User: What surface does this nanobody cover on its target, the globin from Aplysia kurodai?

Target sequence: SLSAAEADLVGKSWAPVYANKDANGDAFLLSLFEKFPNNANYFADFKGKSIADIKASPKLRDVSSRIFTRLNEFVNNAADAGKMSAMLSQFASEHVGFGVGSAQFENVRSMFPAFVASLSAPPADDAWNKLFGLIVAALKAAGK

Starting nanobody: EVQLVESGGGLVQAGGSLRLSCVASGISLKLSYMAWYRQPPGNERDWVATIFRRLPLYADSVKGRFTVSRDNAKNTLYLQMNSLEPEDTATYYCWDLWNNIWGQGTLVTVSS

Folding the sequences together gives this model.
Amino acid sequence: SLSAAEADLVGKSWAPVYANKDANGDAFLLSLFEKFPNNANYFADFKGKSIADIKASPKLRDVSSRIFTRLNEFVNNAADAGKMSAMLSQFASEHVGFGVGSAQFENVRSMFPAFVASLSAPPADDAWNKLFGLIVAALKAAGK
Amino acid sequence: EVQLVESGGGLVQAGGSLRLSCVASGISLKLSYMAWYRQPPGNERDWVATIFRRLPLYADSVKGRFTVSRDNAKNTLYLQMNSLEPEDTATYYCWDLWNNIWGQGTLVTVSS
């Protein structure tokens, strides 16, 4: 889990991003697919599509909303070691049959702190990096 | 109606610099998801850089050499291109993702 101080920084940096989660979630996912096109190939609705076609698809919002809602759950429980352990185990379990794994989340980890910082949130780069590190470690432990 | 007009392309020797401009009308760029793409001769369009609010993102091939920026007062998107290489030769397009509007392009030729 994160320390109380780390969780506080993440929570404060996250709040304005999540307050506009539809626009910010879509923008993050499109940016991720521009930078790492192979991440899009794990979604049947996005495989082989241009960024313009992905943006036009109603599936973009469905995927981005699911990602941001789940990340909100991690942020809200980041300092609770028991809940984080259970949530990380469940998250890794959910990805057993899905092709997205630790490598794809390393791509997210490489972009997300700068994305949040650019949206006028307080800087929390090290704490965000630690949170995504826990996610990646859980996926690796499950063989993903 | 949204219109995007690029300018600033031209012929430059390797190692040189150019600044491209994309002037928008019919929208405010403040909240726009704006990108630069380029199309090398005989090839598909490649992503170069994106700016959403204050988040700049760059393709690996241009990171550290190119800078995307926006001047909201002039409603203009910029691409500053430094340390140009012959492989940067392409027609450069600005793109408003939300409205799916492309500019007409501006040709950049980098000679060795």

Expert: It covers a mostly helical patch. The globin's Ala27 to Lys35 stretch lies in the middle, facing CDR and framework residues. CDR2 reaches the globin's Met111 to Leu119 on one side, and CDR3 reaches its Ile51, Ala52 and Lys55 on the other. Numbering runs sequentially along each chain, with no antibody scheme. Every structure and binding outcome here is a computational prediction, not a measurement.

User: What does L55F/P56I do in the first trial?

Expert: The pair is predicted to boost binding greatly. In CDR2, Leu55 rests against the globin's Ala114 and Phe115, and Phe55 keeps both while also reaching Met111. A broad aromatic ring plausibly covers this nonpolar patch better. Neither Pro56 nor Ile56 holds a steady target contact, but removing proline could change the loop's shape, so the credit cannot be divided. The binder's Tyr33 also trades a hydrogen bond to the globin's Ser31 for packing. This variant becomes the parent sequence, the best design so far and the basis for further comparison.

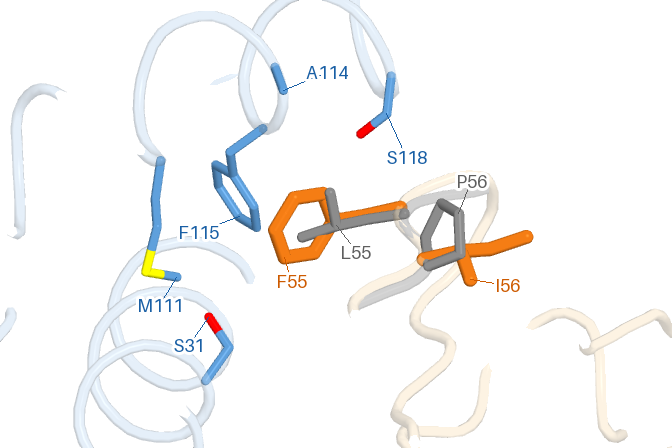
L55F/P56I near the globin's Met111, Ala114 and Phe115, with old side chains in gray, new ones in orange and target residues in blue. These views use one predicted model apiece and draw its polar contacts as dashes; only those that persist from model to model count as bonds in the text.

User: What about R53K/N100D?

Expert: These replacements are predicted to boost binding, and both are carried forward. Lys53 in CDR2 lies against the globin's Leu119, as arginine does, while Asp100 in CDR3, like asparagine, only grazes its Ala52. The binder's Trp98 gains a backbone hydrogen bond to the globin's Lys55. That may reflect a better seated CDR3, though neither replacement can be singled out as the cause.

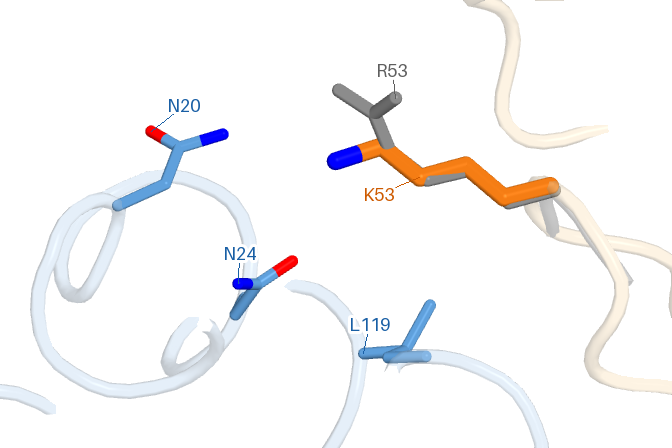
R53K shown with the globin's Asn20, Asn24 and Leu119.

User: How does W98V fare?

Expert: It is predicted to diminish binding sharply. Trp98 in CDR3 lies across the globin's Ala27 and Leu30, and its backbone hydrogen-bonds to the globin's Lys55. Valine retains only a faint contact with Lys55. It seems too small to span the surface that the indole ring covers, and the parent sequence keeps tryptophan.

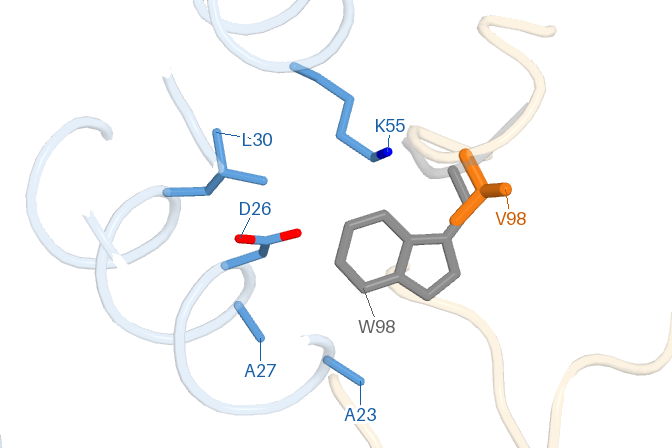
W98V with the globin's Ala27, Leu30 and Lys55.

User: And Y33F, in CDR1?

Expert: Removing the hydroxyl is predicted to boost binding, so Phe33 joins the parent sequence. Tyr33 touches the globin's Ala27, Leu30, Ser31 and Glu34, hydrogen-bonding to the Ser31 backbone and to Glu34. Phenylalanine keeps just the nonpolar contacts with Ala27 and Leu30, and the binder's Leu97 also loosens from the globin's Leu30 and Lys55. These losses do not explain the gain. One possibility is that the hydroxyl's bonds fail to repay the cost of taking it out of water.

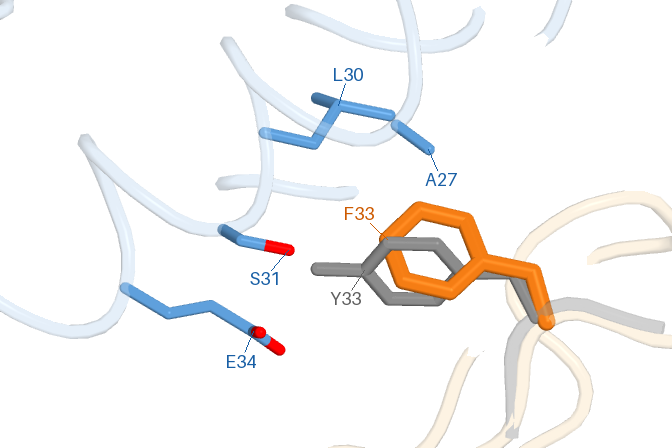
Y33F beside the globin's Ala27, Leu30, Ser31 and Glu34.

User: What happens with F33R/N99R?

Expert: A large predicted drop in binding follows, and the variant is set aside. Phe33 sits against the globin's Ala27 and Leu30, while Asn99 in CDR3 has no lasting target contact. With both arginines, the nanobody cannot be placed reliably, so its new contacts are unknown. A charge on that nonpolar spot could be costly, but Arg99 may contribute too.

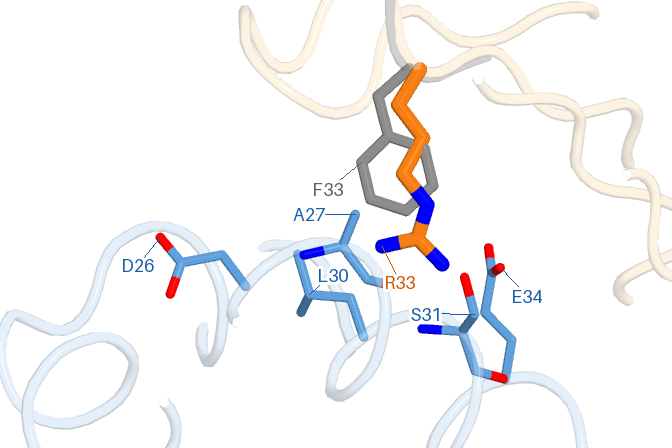
F33R, with the variant laid onto the parent's pose, near the globin's Ala27, Leu30 and Glu34.

User: What is the result of W98Y?

Expert: Tyrosine is predicted to diminish binding greatly. In the current parent sequence, Trp98 contacts the globin's Asp26 and Ala27 and retains its backbone bond to Lys55. Tyr98 loses these and merely brushes the globin's Ala23. Taken with valine, this suggests that the site depends on the indole's size and shape, which another aromatic ring does not reproduce. Trp98 stays.

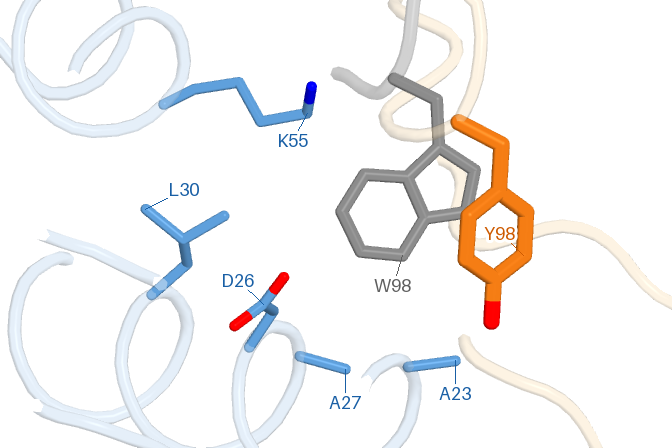
W98Y with the globin's Ala23, Asp26, Ala27 and Lys55.

User: What does D100N do?

Expert: Restoring the starting asparagine is predicted to diminish binding severely, leaving no dependable model of the complex. Asp100 hardly meets the globin's Ala52, so direct contacts do not account for this. Its negative charge might help shape CDR3 or complement the globin's Lys55. Because this replacement stands alone, it shows that the predictions favor aspartate in the present parent sequence, which keeps it.

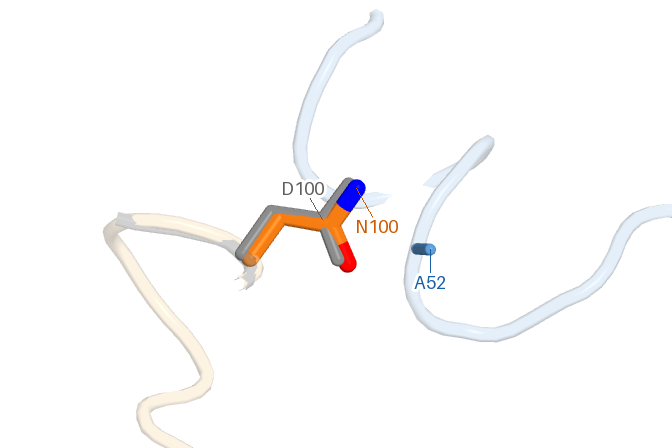
D100N, with the variant laid onto the parent's pose, beside the globin's Ala52.

User: How about L57T/W98A?

Expert: Together they are predicted to diminish binding heavily, and neither is kept. Leu57 in CDR2 nestles among the globin's Ser31, Lys35 and Met111, while Trp98 covers its Asp26 and Ala27. Both replacements remove nonpolar bulk, and no trustworthy arrangement emerges. The other results at position 98 suggest that alanine could suffice to cause this, leaving the effect of Thr57 unknown.

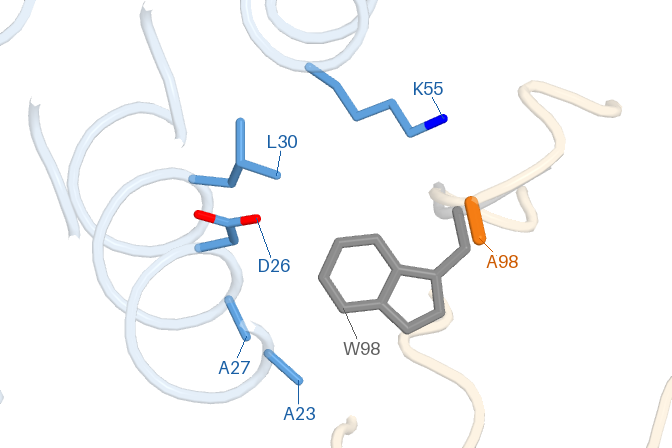
W98A, with the variant laid onto the parent's pose, near the globin's Asp26, Ala27 and Lys55.

User: What comes of R54L/Y58F?

Expert: Predicted binding is essentially unchanged, so the parent sequence stands. Arg54 in CDR2 leans on the globin's Ser118 and hydrogen-bonds to its backbone, whereas leucine keeps only the packing. Phe58 preserves the bond that Tyr58 makes to the globin's Lys35, since it comes from the binder's backbone. Neither the arginine's hydrogen bond nor the tyrosine's hydroxyl appears essential.

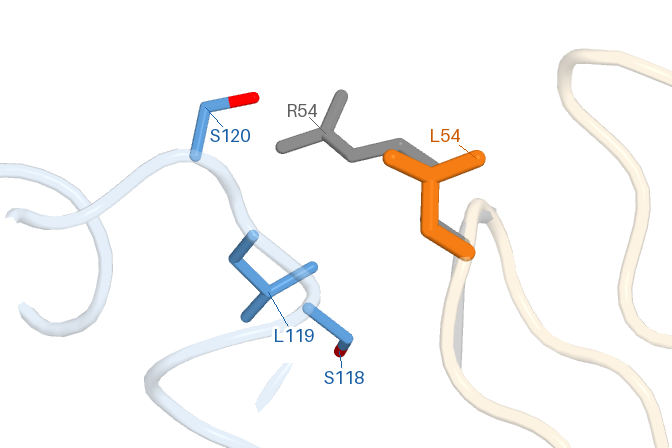
R54L beside the globin's Ser118, Leu119 and Ser120.

User: And Y58N?

Expert: This too leaves predicted binding about level and is not adopted. Asn58 makes the same backbone hydrogen bond to the globin's Lys35. Tyrosine, phenylalanine and asparagine all support it, which suggests that this position contributes mainly through its main chain.

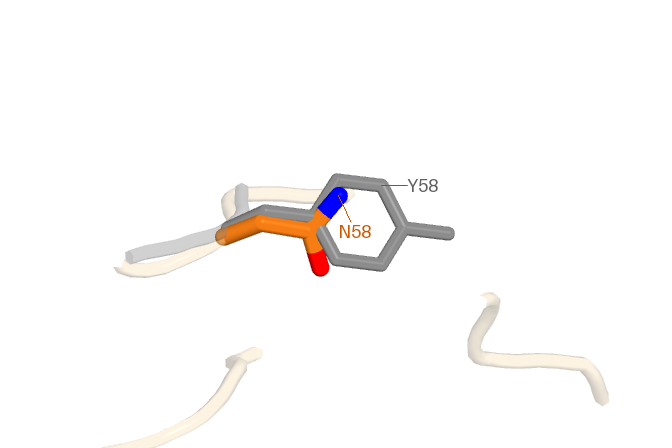
Y58N, with no target residue close enough to be drawn.

User: What does A59E do?

Expert: No appreciable change in binding is predicted. Ala59 in CDR2 just skims the globin's Lys35, and glutamate makes no consistent contact at all. An acid near a lysine does not guarantee a salt bridge, and this one probably faces solvent. The parent sequence retains alanine.

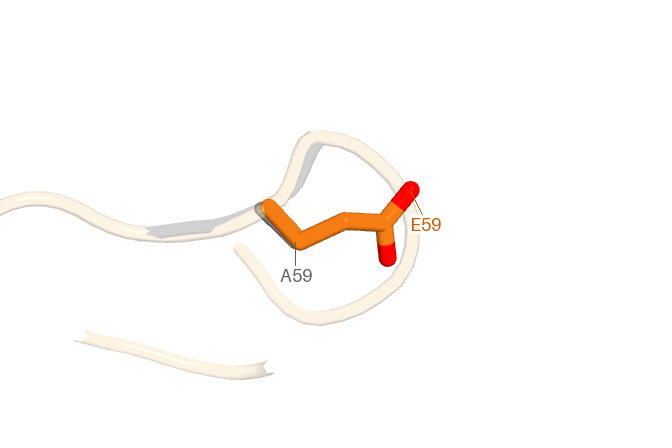
A59E, with no target residue near enough to be drawn.

User: How does the L97F/D100G trial turn out?

Expert: The pair is predicted to diminish binding greatly and is dropped. Leu97 in CDR3 lightly touches the globin's Glu34, Ile51 and Lys55, and Asp100 grazes its Ala52. The variant has no reliable placement to compare. Phenylalanine might crowd the interface, but glycine also removes the charge whose loss accompanies the D100N result, so Phe97 cannot be judged separately.

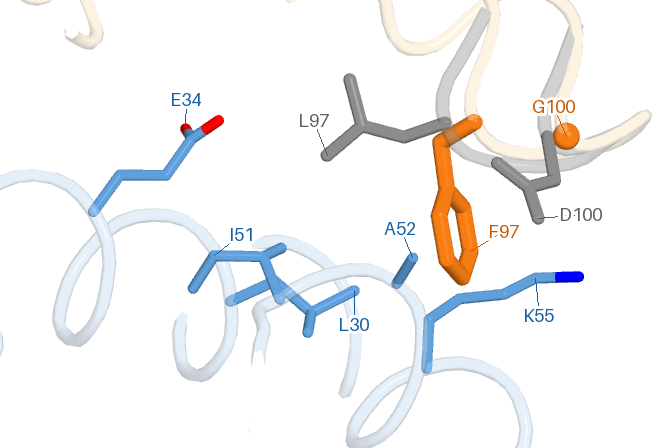
L97F/D100G, with the variant laid onto the parent's pose, near the globin's Glu34, Ile51, Ala52 and Lys55.

User: What about T50R/R54L?

Expert: Binding is predicted to diminish steeply, so the parent sequence is unchanged. Thr50 in CDR2 hydrogen-bonds to the globin's Glu34, and Arg50 forms a salt bridge there instead. Leu54 again touches the globin's Ser118 without the hydrogen bond. Since Leu54 is tolerated alongside Phe58, suspicion falls on Arg50, although it is not tested alone. The binder's Tyr37 and Trp47 already surround Glu34, and a long side chain may fit poorly there despite its complementary charge.

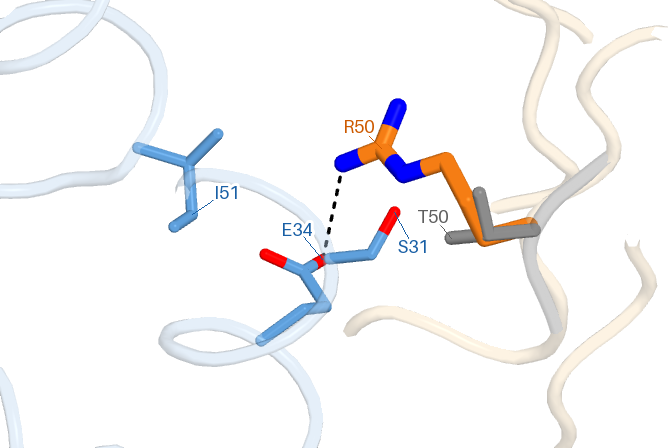
T50R with the globin's Ser31, Glu34 and Ile51.

User: What is the effect of F55M/D100T?

Expert: These replacements are predicted to diminish binding substantially, and neither is carried forward. Phe55 covers the globin's Ala114, Phe115 and Ser118, while Asp100 lies at the fringe near its Ala52. The variant's position on the target is too uncertain to assign contacts. Flexible methionine may fill the patch less well than a flat ring, but losing Asp100 could explain the result by itself.

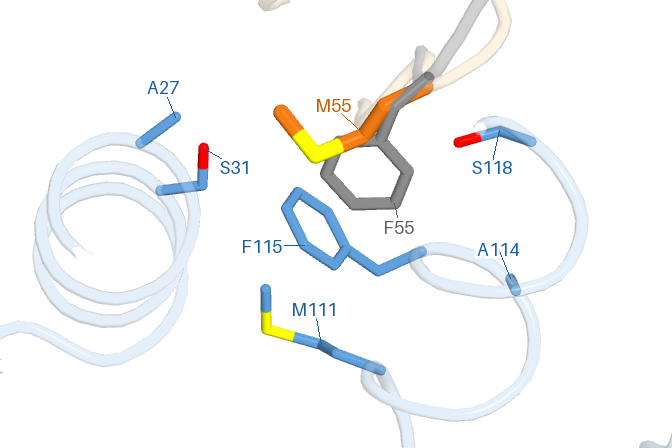
F55M, with the variant laid onto the parent's pose, near the globin's Met111, Ala114, Phe115 and Ser118.

User: And T50N/W95F?

Expert: This combination is predicted to diminish binding greatly and is not kept. Asn50 preserves threonine's hydrogen bond to the globin's Glu34, presses against that residue and also bonds to Ser31. In CDR3, however, Phe95 loses the hold that Trp95 has on the globin's Ile51 and Ala52. Elsewhere, the binder's Phe52 leaves the globin's Phe115 and Leu119, its Lys53 gains a hydrogen bond to Asn24, and its Trp98 reaches Leu30. The nanobody seems to shift, with new polar contacts failing to offset lost nonpolar packing. Either replacement could be responsible.

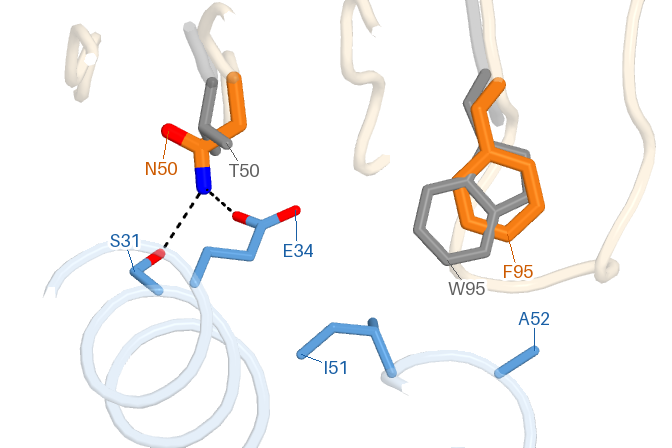
T50N/W95F with the globin's Ser31, Glu34, Ile51 and Ala52.

User: Which design is best overall?

Expert: It is the one carrying Y33F/R53K/L55F/P56I/N100D. Its interface is modelled with confidence, and it is predicted to bind far better than the starting nanobody.

Final sequence: EVQLVESGGGLVQAGGSLRLSCVASGISLKLSFMAWYRQPPGNERDWVATIFKRFILYADSVKGRFTVSRDNAKNTLYLQMNSLEPEDTATYYCWDLWNDIWGQGTLVTVSS

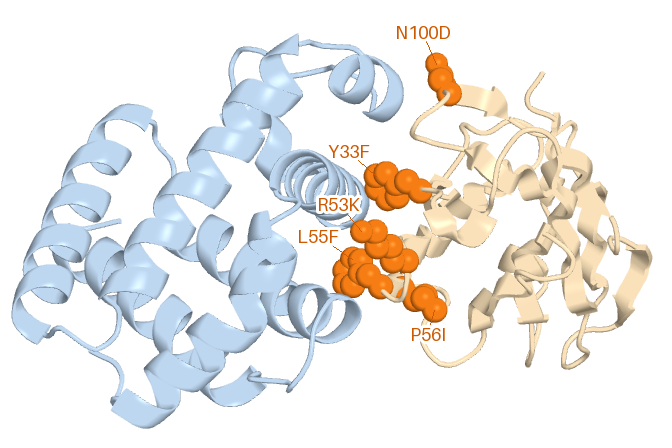
The whole final complex, with the globin in pale blue, the nanobody in pale orange and side chains that differ from the start as orange spheres.

User: What does this target want from a binder?

Expert: The predictions favor broad nonpolar coverage around a polar center. The binder's Phe33 suits the globin's Ala27 and Leu30, while its Phe52, Phe55 and Leu57 cover the Met111 to Leu119 stretch. In CDR3, Trp98 has the clearest support, and Trp95 supplies the contact with the globin's Ile51 and Ala52. Asp100 is favored despite its slight contact, for reasons the structures leave open.

At the center, the globin's Glu34 takes hydrogen bonds from the binder's Tyr37, Trp47 and compact Thr50. The globin's Lys35 pairs with the binder's Asp60 and with the backbone at position 58. Binder positions 54, 58 and 59 tolerate the replacements tried.

The predictions argue against shrinking Trp98 or neutralizing Asp100 and, less directly, against arginine at binder positions 33 or 50. They also discourage trading well-fitted nonpolar contacts for extra hydrogen bonds.